# Nanobody substitutions against a Verrucomicrobiota nucleotidyltransferase

Target nucleotidyltransferase: MNNPHFILQTLDRHLDHPVELTLYGRGALALGFPSHEAKHETTQDVDAIIPLVQLDELRADEQFWDARDATNAELAGRGLYLTHLFTDADVFLRPEWLRHRVPIPSSFPHLRLFRPATIDFILTKMMRGDDREDLSDIEFLLRQEPVTEAELRAAFACARVPEFQELHDAFRAAQPKVLQLARLLAGKS

Starting nanobody, numbered sequentially: QVQLVESGGGLVQAGGSLRLSCAASGRTSRLQTLGWFRQAQGKEREFVATILKIDGATYYTNSVKGRFTISRDDATNTVYLQMNSLKPEDTAIYYCAAQLIGSFALVSRVEFYLYWGQGTQVTVSS

Here is the predicted structure of the unmutated complex.
Amino acid sequence: MNNPHFILQTLDRHLDHPVELTLYGRGALALGFPSHEAKHETTQDVDAIIPLVQLDELRADEQFWDARDATNAELAGRGLYLTHLFTDADVFLRPEWLRHRVPIPSSFPHLRLFRPATIDFILTKMMRGDDREDLSDIEFLLRQEPVTEAELRAAFACARVPEFQELHDAFRAAQPKVLQLARLLAGKS
Amino acid sequence: QVQLVESGGGLVQAGGSLRLSCAASGRTSRLQTLGWFRQAQGKEREFVATILKIDGATYYTNSVKGRFTISRDDATNTVYLQMNSLKPEDTAIYYCAAQLIGSFALVSRVEFYLYWGQGTQVTVSS
């Protein structure tokens, strides 16, 4: 079954007004592309990025937080959660990422879903350096939408990285692996 | 609705210790970021320490590292600040603060926090 879809369907049922969410992580991989992998559908949680420009509005939205609590309570017996709501300050993204978000089509009455553009999504997966699972997800993304080496280098040059040395080191470590994936996939197309 | 109430402030000699408590009530299960700020007379409120619920990570301003420890007790919905090796420069009103969203990048920003306590006075005499 598609766990991310079920989590969001449950959340939508508890909402009483329109809410915008930008998904990332494996839930966004499962929902944001026409083809997908079974490992993305079996993820137990859904993560979202909160744009800083929307932070005040969302944190004042008491009905949203009631709905999130009700969702997690309803689904706890199945081990499914809506868990990680981080700001865009906490994630590697281009400065203009919000403008480039891609809508995720859905029939939900209240939820309006988005994902990062593929380039920004790749950046979000570079926070743990050359982590094997993150690189596997980056390969999936590159298969869905080919990105040239030049486009990746431009994104690396302008990406916003939180001011922690460990994150800058992880970003530098991931770059050659991501570029190699892009070169290999371009050679096979 | 969340309410935060600080306690444990007081007068202490330099080199001494004090333990602050912040009791949270209401819809406390929503809180993802909990921390302490302080405000000395005539100065702006400044970051002291924060703990994230999701992974238990802690963050401290440089002037208190190694001397202060933030901790959380889920059973009592209480956040603590253990303050050791106190200095006169630590004299301030200490405020408990909380937010519904986890963020490591924004922990030191006053504007990030949604809920605030009324404060407890800590005075460190030389």

All structures and binding effects here are predictions from modelled interfaces, not measurements.

## CDR3 and its neighbors

The first design is p.Leu100Ile/p.Phe104Tyr. Binder Leu100 rests on target Trp65, while Phe104 lies against target Asp90, Pro162, Phe164 and Leu167. The result is an equally good predicted binder, so the start remains the working design. Both replacements keep those contacts, and the tyrosine's added hydrogen bond to the Asp90 backbone brings no evident benefit.

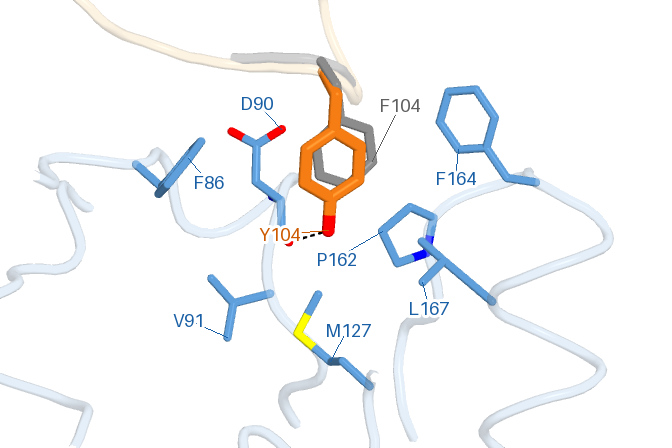
p.Phe104Tyr near target Asp90, Pro162 and Phe164, with the old side chain gray, the new one orange and target residues blue. In every panel, a dashed line is a polar contact in that particular model; the text counts only contacts that most of the models share.

Next, p.Phe104Leu/p.Glu111Val replaces that same ring and a glutamate whose backbone hydrogen-bonds to target Arg59. By the model, this design is far less likely to bind. It cannot be placed reliably on the target, so contacts cannot tell us which substitution is responsible.

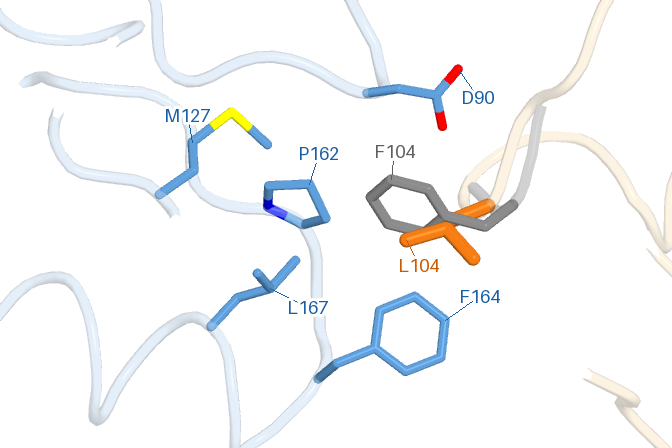
p.Phe104Leu with target Asp90, Pro162, Phe164 and Leu167.

In p.Leu106Trp/p.Phe112Tyr, the original leucine touches target Thr87 and Ala89, and the phenylalanine meets target Leu55 and bonds through its backbone to Arg59. This is a poorer predicted binder. Trp106 trades Thr87 for target Leu52, and Tyr112 loses Leu55, suggesting that larger side chains fit this surface less well.

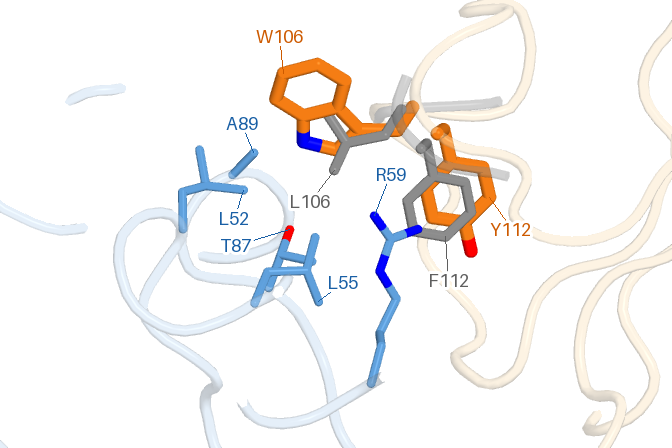
p.Leu106Trp/p.Phe112Tyr with target Leu52, Leu55, Arg59, Thr87 and Ala89.

With p.Thr28His/p.Gln99Asp, the starting threonine has no lasting contact and the glutamine only grazes target Arg59. The pair gives a better predicted binder and becomes the working design. Asp99 forms a salt bridge with Arg59, while His28 makes no consistent contact here. Charge pairing is the likely explanation, although neither substitution is tested alone.

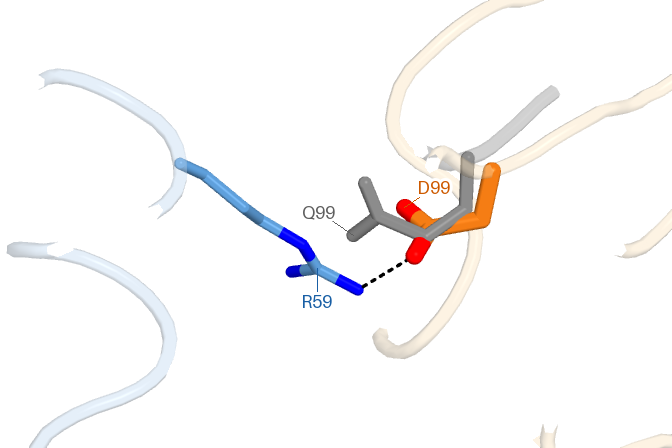
p.Gln99Asp beside target Arg59.

## Around target Trp65 and Asp90

The design p.Arg30Gly/p.Ile101Lys replaces an arginine that forms salt bridges with target Glu62, Asp66 and Asp69, and an isoleucine nestled among target Ile50, Leu55, Trp65, Leu85 and Phe86. It is a much poorer predicted binder. No dependable complex emerges, plausibly because burying a lysine's charge among hydrophobic residues is costly, though Gly30 may contribute.

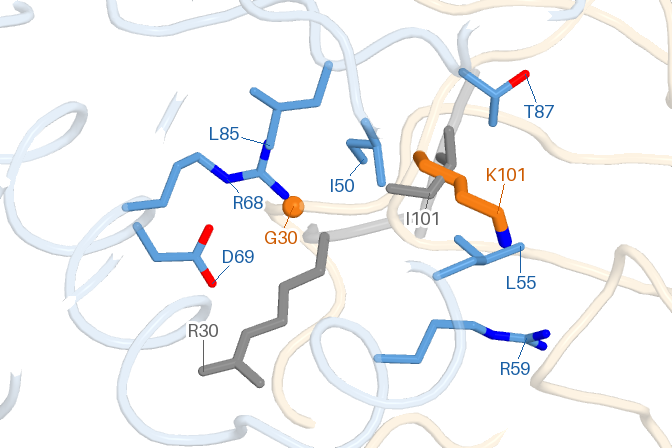
p.Arg30Gly/p.Ile101Lys with target Ile50, Leu55, Asp69 and Leu85.

Then comes p.Arg30Asp/p.Ile54Thr/p.Phe104Gln, changing that arginine, an isoleucine on target His84 and Phe86, and the ring beside Phe164. The model finds it about as likely to bind, and the working design stands. Asp30 bonds through its backbone to target Arg68 but sits near the like-charged Asp69. Thr54 keeps His84, and Gln104 keeps Phe164 and the backbone bond to Asp90. New contacts from binder His28 to target Glu62 and Trp65 may offset the losses. Apparently, neither Arg30 nor an aromatic at 104 is indispensable.

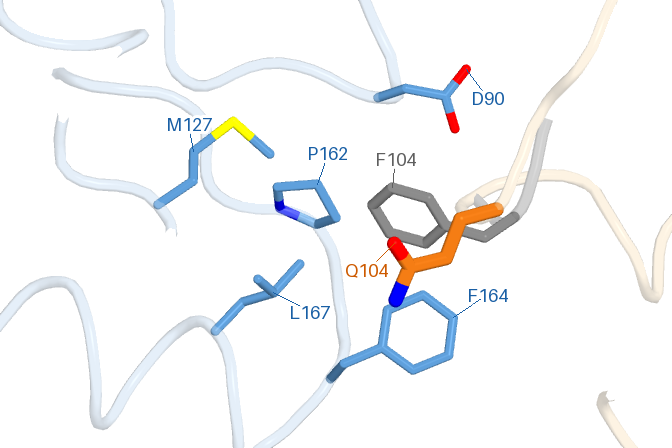
p.Phe104Gln with target Asp90, Pro162, Phe164 and Leu167.

For p.Tyr59Leu/p.Ala105Ser/p.Leu106Phe, the outgoing residues touch target Phe164, Ala89/Asp90 and Thr87/Ala89, respectively. This combination is less likely to bind, by the model. Ser105 adds hydrogen bonds and Phe106 reaches target Leu52, but Leu59 loses Phe164 and binder Phe104 loses target Met127. The new contacts apparently fail to compensate for the lost hydrophobic ones.

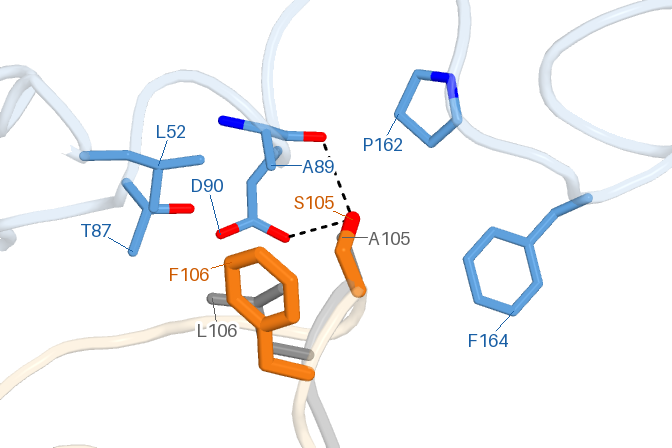
p.Ala105Ser/p.Leu106Phe with target Leu52, Thr87, Ala89 and Asp90.

In p.Arg30Trp/p.Ser103His/p.Phe112Met, the arginine again holds its salt bridges, the serine hydrogen-bonds to target Asp90, and the phenylalanine offers only its backbone bond to Arg59. The model rates this design more likely to bind, and all three substitutions enter the working design. Trp30 lies against target Arg68 and Thr83, Met112 reaches target Leu52 and Leu55, and binder His28 settles against target Glu62 and Trp65. His103 makes only glancing contact. Broader packing may outweigh the lost polar bonds.

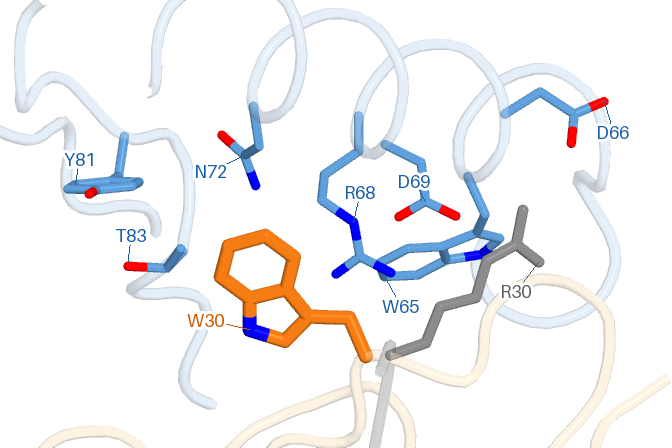
p.Arg30Trp with target Trp65, Arg68, Asp69 and Thr83.

## From target Phe164 to Arg59

The pair p.Phe104Leu/p.Ser108Glu alters the ring spanning target Phe86, Asp90, Pro162, Phe164 and Leu167, plus a serine with no regular partner. A poorer predicted binder results. Glu108 finds no partner either, while Leu104 loses Pro162, Phe164 and Leu167, and binder Tyr59 also leaves Phe164. Since the glutamine variant kept Phe164 and held level, reaching this patch may matter more than hydrophobicity alone.

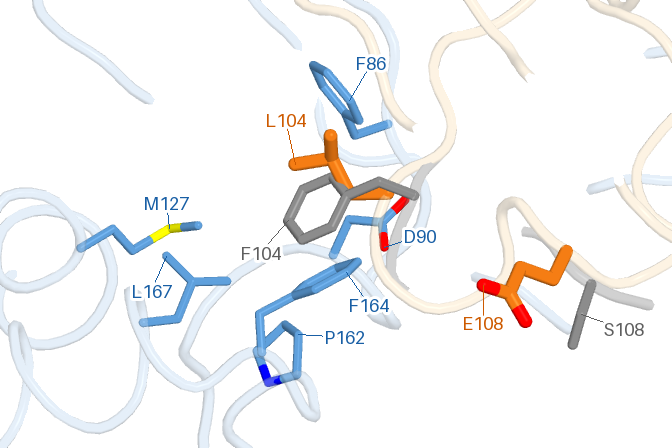
p.Phe104Leu/p.Ser108Glu with target Phe86, Pro162, Phe164 and Leu167.

With p.Leu34Met/p.Glu111Asp, the leucine has no persistent target contact, and the glutamate now just brushes target Arg59. This one is a better predicted binder and takes over as the working design. Asp111 makes a backbone hydrogen bond to Arg59, while Met34 stays off the interface. The shorter acid may position the loop better, but an internal effect of Met34 is also possible.

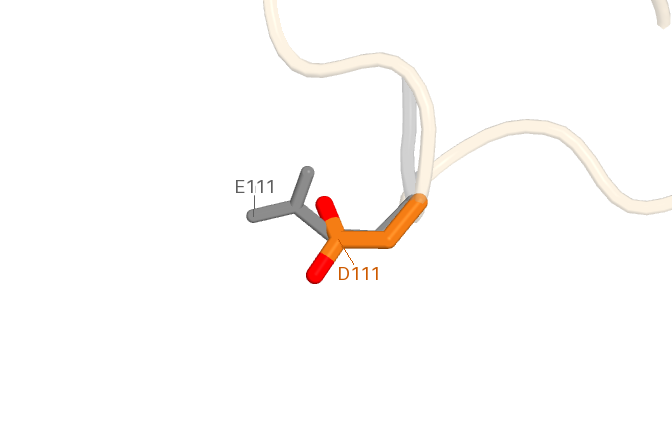
p.Glu111Asp, with no target residue near enough to draw.

## The target's 83–87 segment and the CDR1 edge

In p.Leu100Trp/p.Gly102Phe, the leucine rests on target Trp65 and the glycine pairs backbone to backbone with target Leu85 and Thr87. By the model, binding becomes far less likely. Trp100 adds contact with target Arg59 and Phe102 meets Phe86, but the backbone pairing disappears and binder His28 leaves Glu62 and Trp65. The added bulk probably disrupts the close fit.

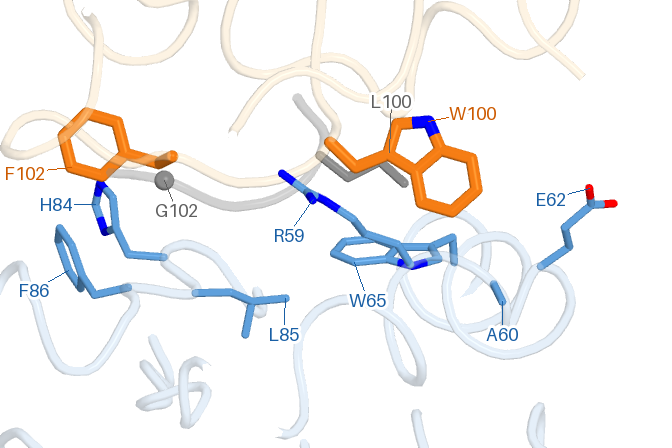
p.Leu100Trp/p.Gly102Phe with target Arg59, Trp65, Leu85 and Phe86.

The design p.His28Asn/p.Gln32Met changes a histidine that now lies against target Glu62, Trp65 and Asp66, hydrogen-bonding to both acidic residues, and a glutamine that bonds to the target Thr83 backbone and touches Phe86. It is a poorer predicted binder. Asn28 has no stable contact, Met32 only skims target Arg68, and binder Trp30 shifts toward Trp65. Lost hydrogen bonds at either position could explain this.

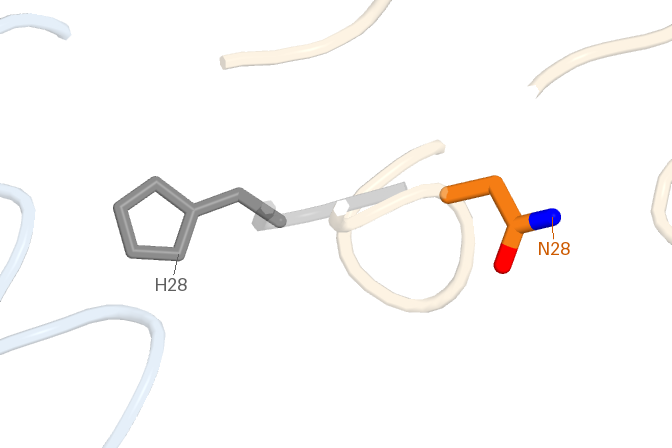
p.His28Asn, with the previous binder overlaid on the new pose and no target residue near enough to draw.

Next is p.Leu52Gln/p.Gly102Phe, replacing the binder leucine on target Phe86 and the backbone-paired glycine. This design is a far poorer predicted binder. Gln52 loses contact, and Phe102 meets target His84 and Phe86, keeping the Leu85 bond but losing Thr87. Binder Gln32 also lets go. Both Phe102 designs fall sharply, which casts suspicion on the ring without isolating it.

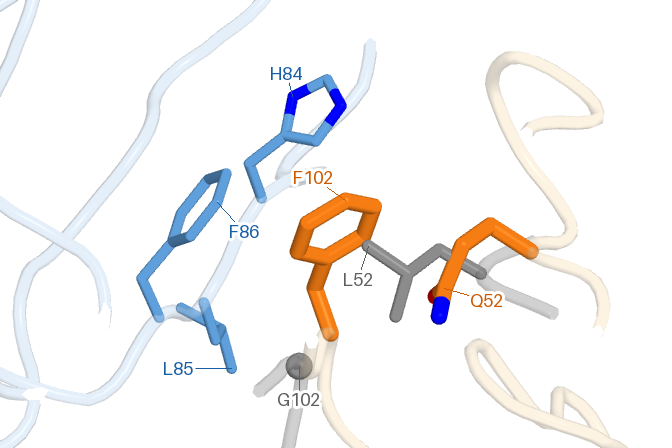
p.Leu52Gln/p.Gly102Phe with target His84, Leu85 and Phe86.

The pair p.Leu100Ala/p.Gly102Asn revisits the leucine on target Trp65 and the same glycine. It is about as likely to bind, by the model, so the working design is unchanged. Ala100 still touches Trp65. Asn102 loses Thr87 but keeps the Leu85 pairing and adds hydrogen bonds to the target Thr83 and Leu85 backbones. A small polar side chain can apparently make up for what it displaces.

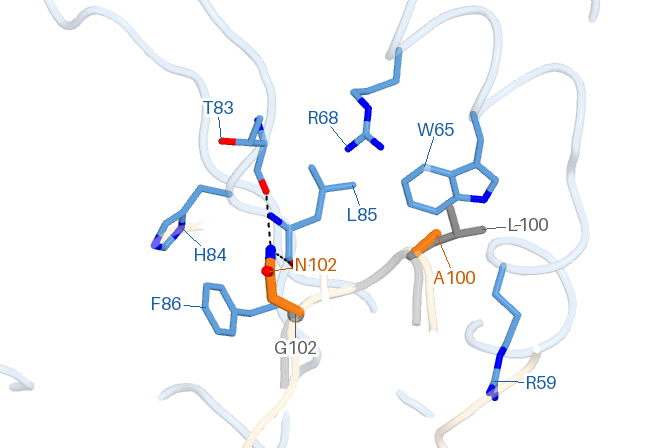
p.Leu100Ala/p.Gly102Asn with target Trp65, Thr83, Leu85 and Phe86.

In p.His28Tyr/p.Ile54Val, the histidine sits on target Glu62, Trp65 and Asp66, and the isoleucine on target Thr83, His84 and Phe86. The model makes this design less likely to bind. Val54 keeps its partners, but Tyr28 holds none, binder Arg27 loses its salt bridge to Glu62, and Trp30 shifts again. As with asparagine, replacing His28 seems to unsettle CDR1.

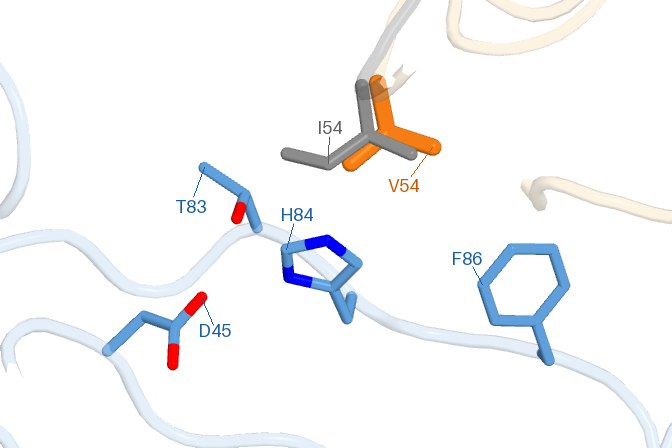
p.Ile54Val with target Thr83, His84 and Phe86.

## The whole interface

The best design, a far better predicted binder than the start, carries p.Thr28His/p.Arg30Trp/p.Leu34Met/p.Gln99Asp/p.Ser103His/p.Glu111Asp/p.Phe112Met.

Its sequence: QVQLVESGGGLVQAGGSLRLSCAASGRHSWLQTMGWFRQAQGKEREFVATILKIDGATYYTNSVKGRFTISRDDATNTVYLQMNSLKPEDTAIYYCAADLIGHFALVSRVDMYLYWGQGTQVTVSS

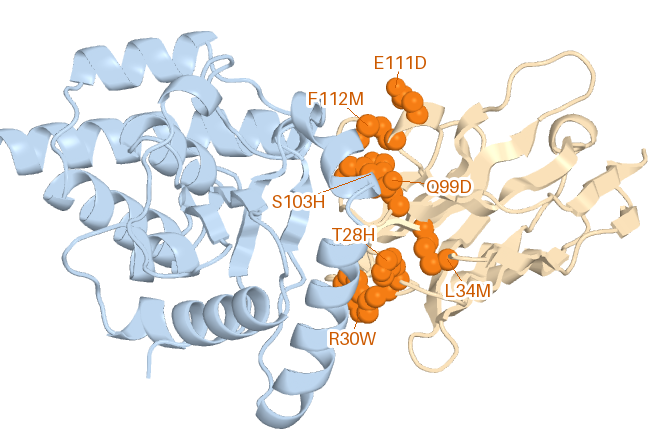
The final complex, with the target pale blue, the binder pale orange and side chains that differ from the start as orange spheres.

With the caveat that substitutions always come in groups, the predictions favor a hydrophobic CDR3 center: Ile101 among target Ile50, Leu55, Trp65 and Phe86, and phenylalanine or tyrosine at 104 reaching target Phe164. Glycine at 102 allows backbone pairing with target Leu85 and Thr87, and asparagine is tolerated. Aliphatic residues suit binder positions 100 and 106, and methionine suits 112.

Around that center, they favor Asp99 and the Asp111 backbone facing target Arg59, Arg27 and His28 beside target Glu62 and Asp66, and Trp30 against target Arg68. Binder Gln32, Leu52 and Ile54 cover target Phe86, and Tyr59 covers Phe164.

The predictions argue against a positive charge at binder position 101, large rings at 100, 102 or 106, leucine at 104, and replacing His28 with asparagine or tyrosine.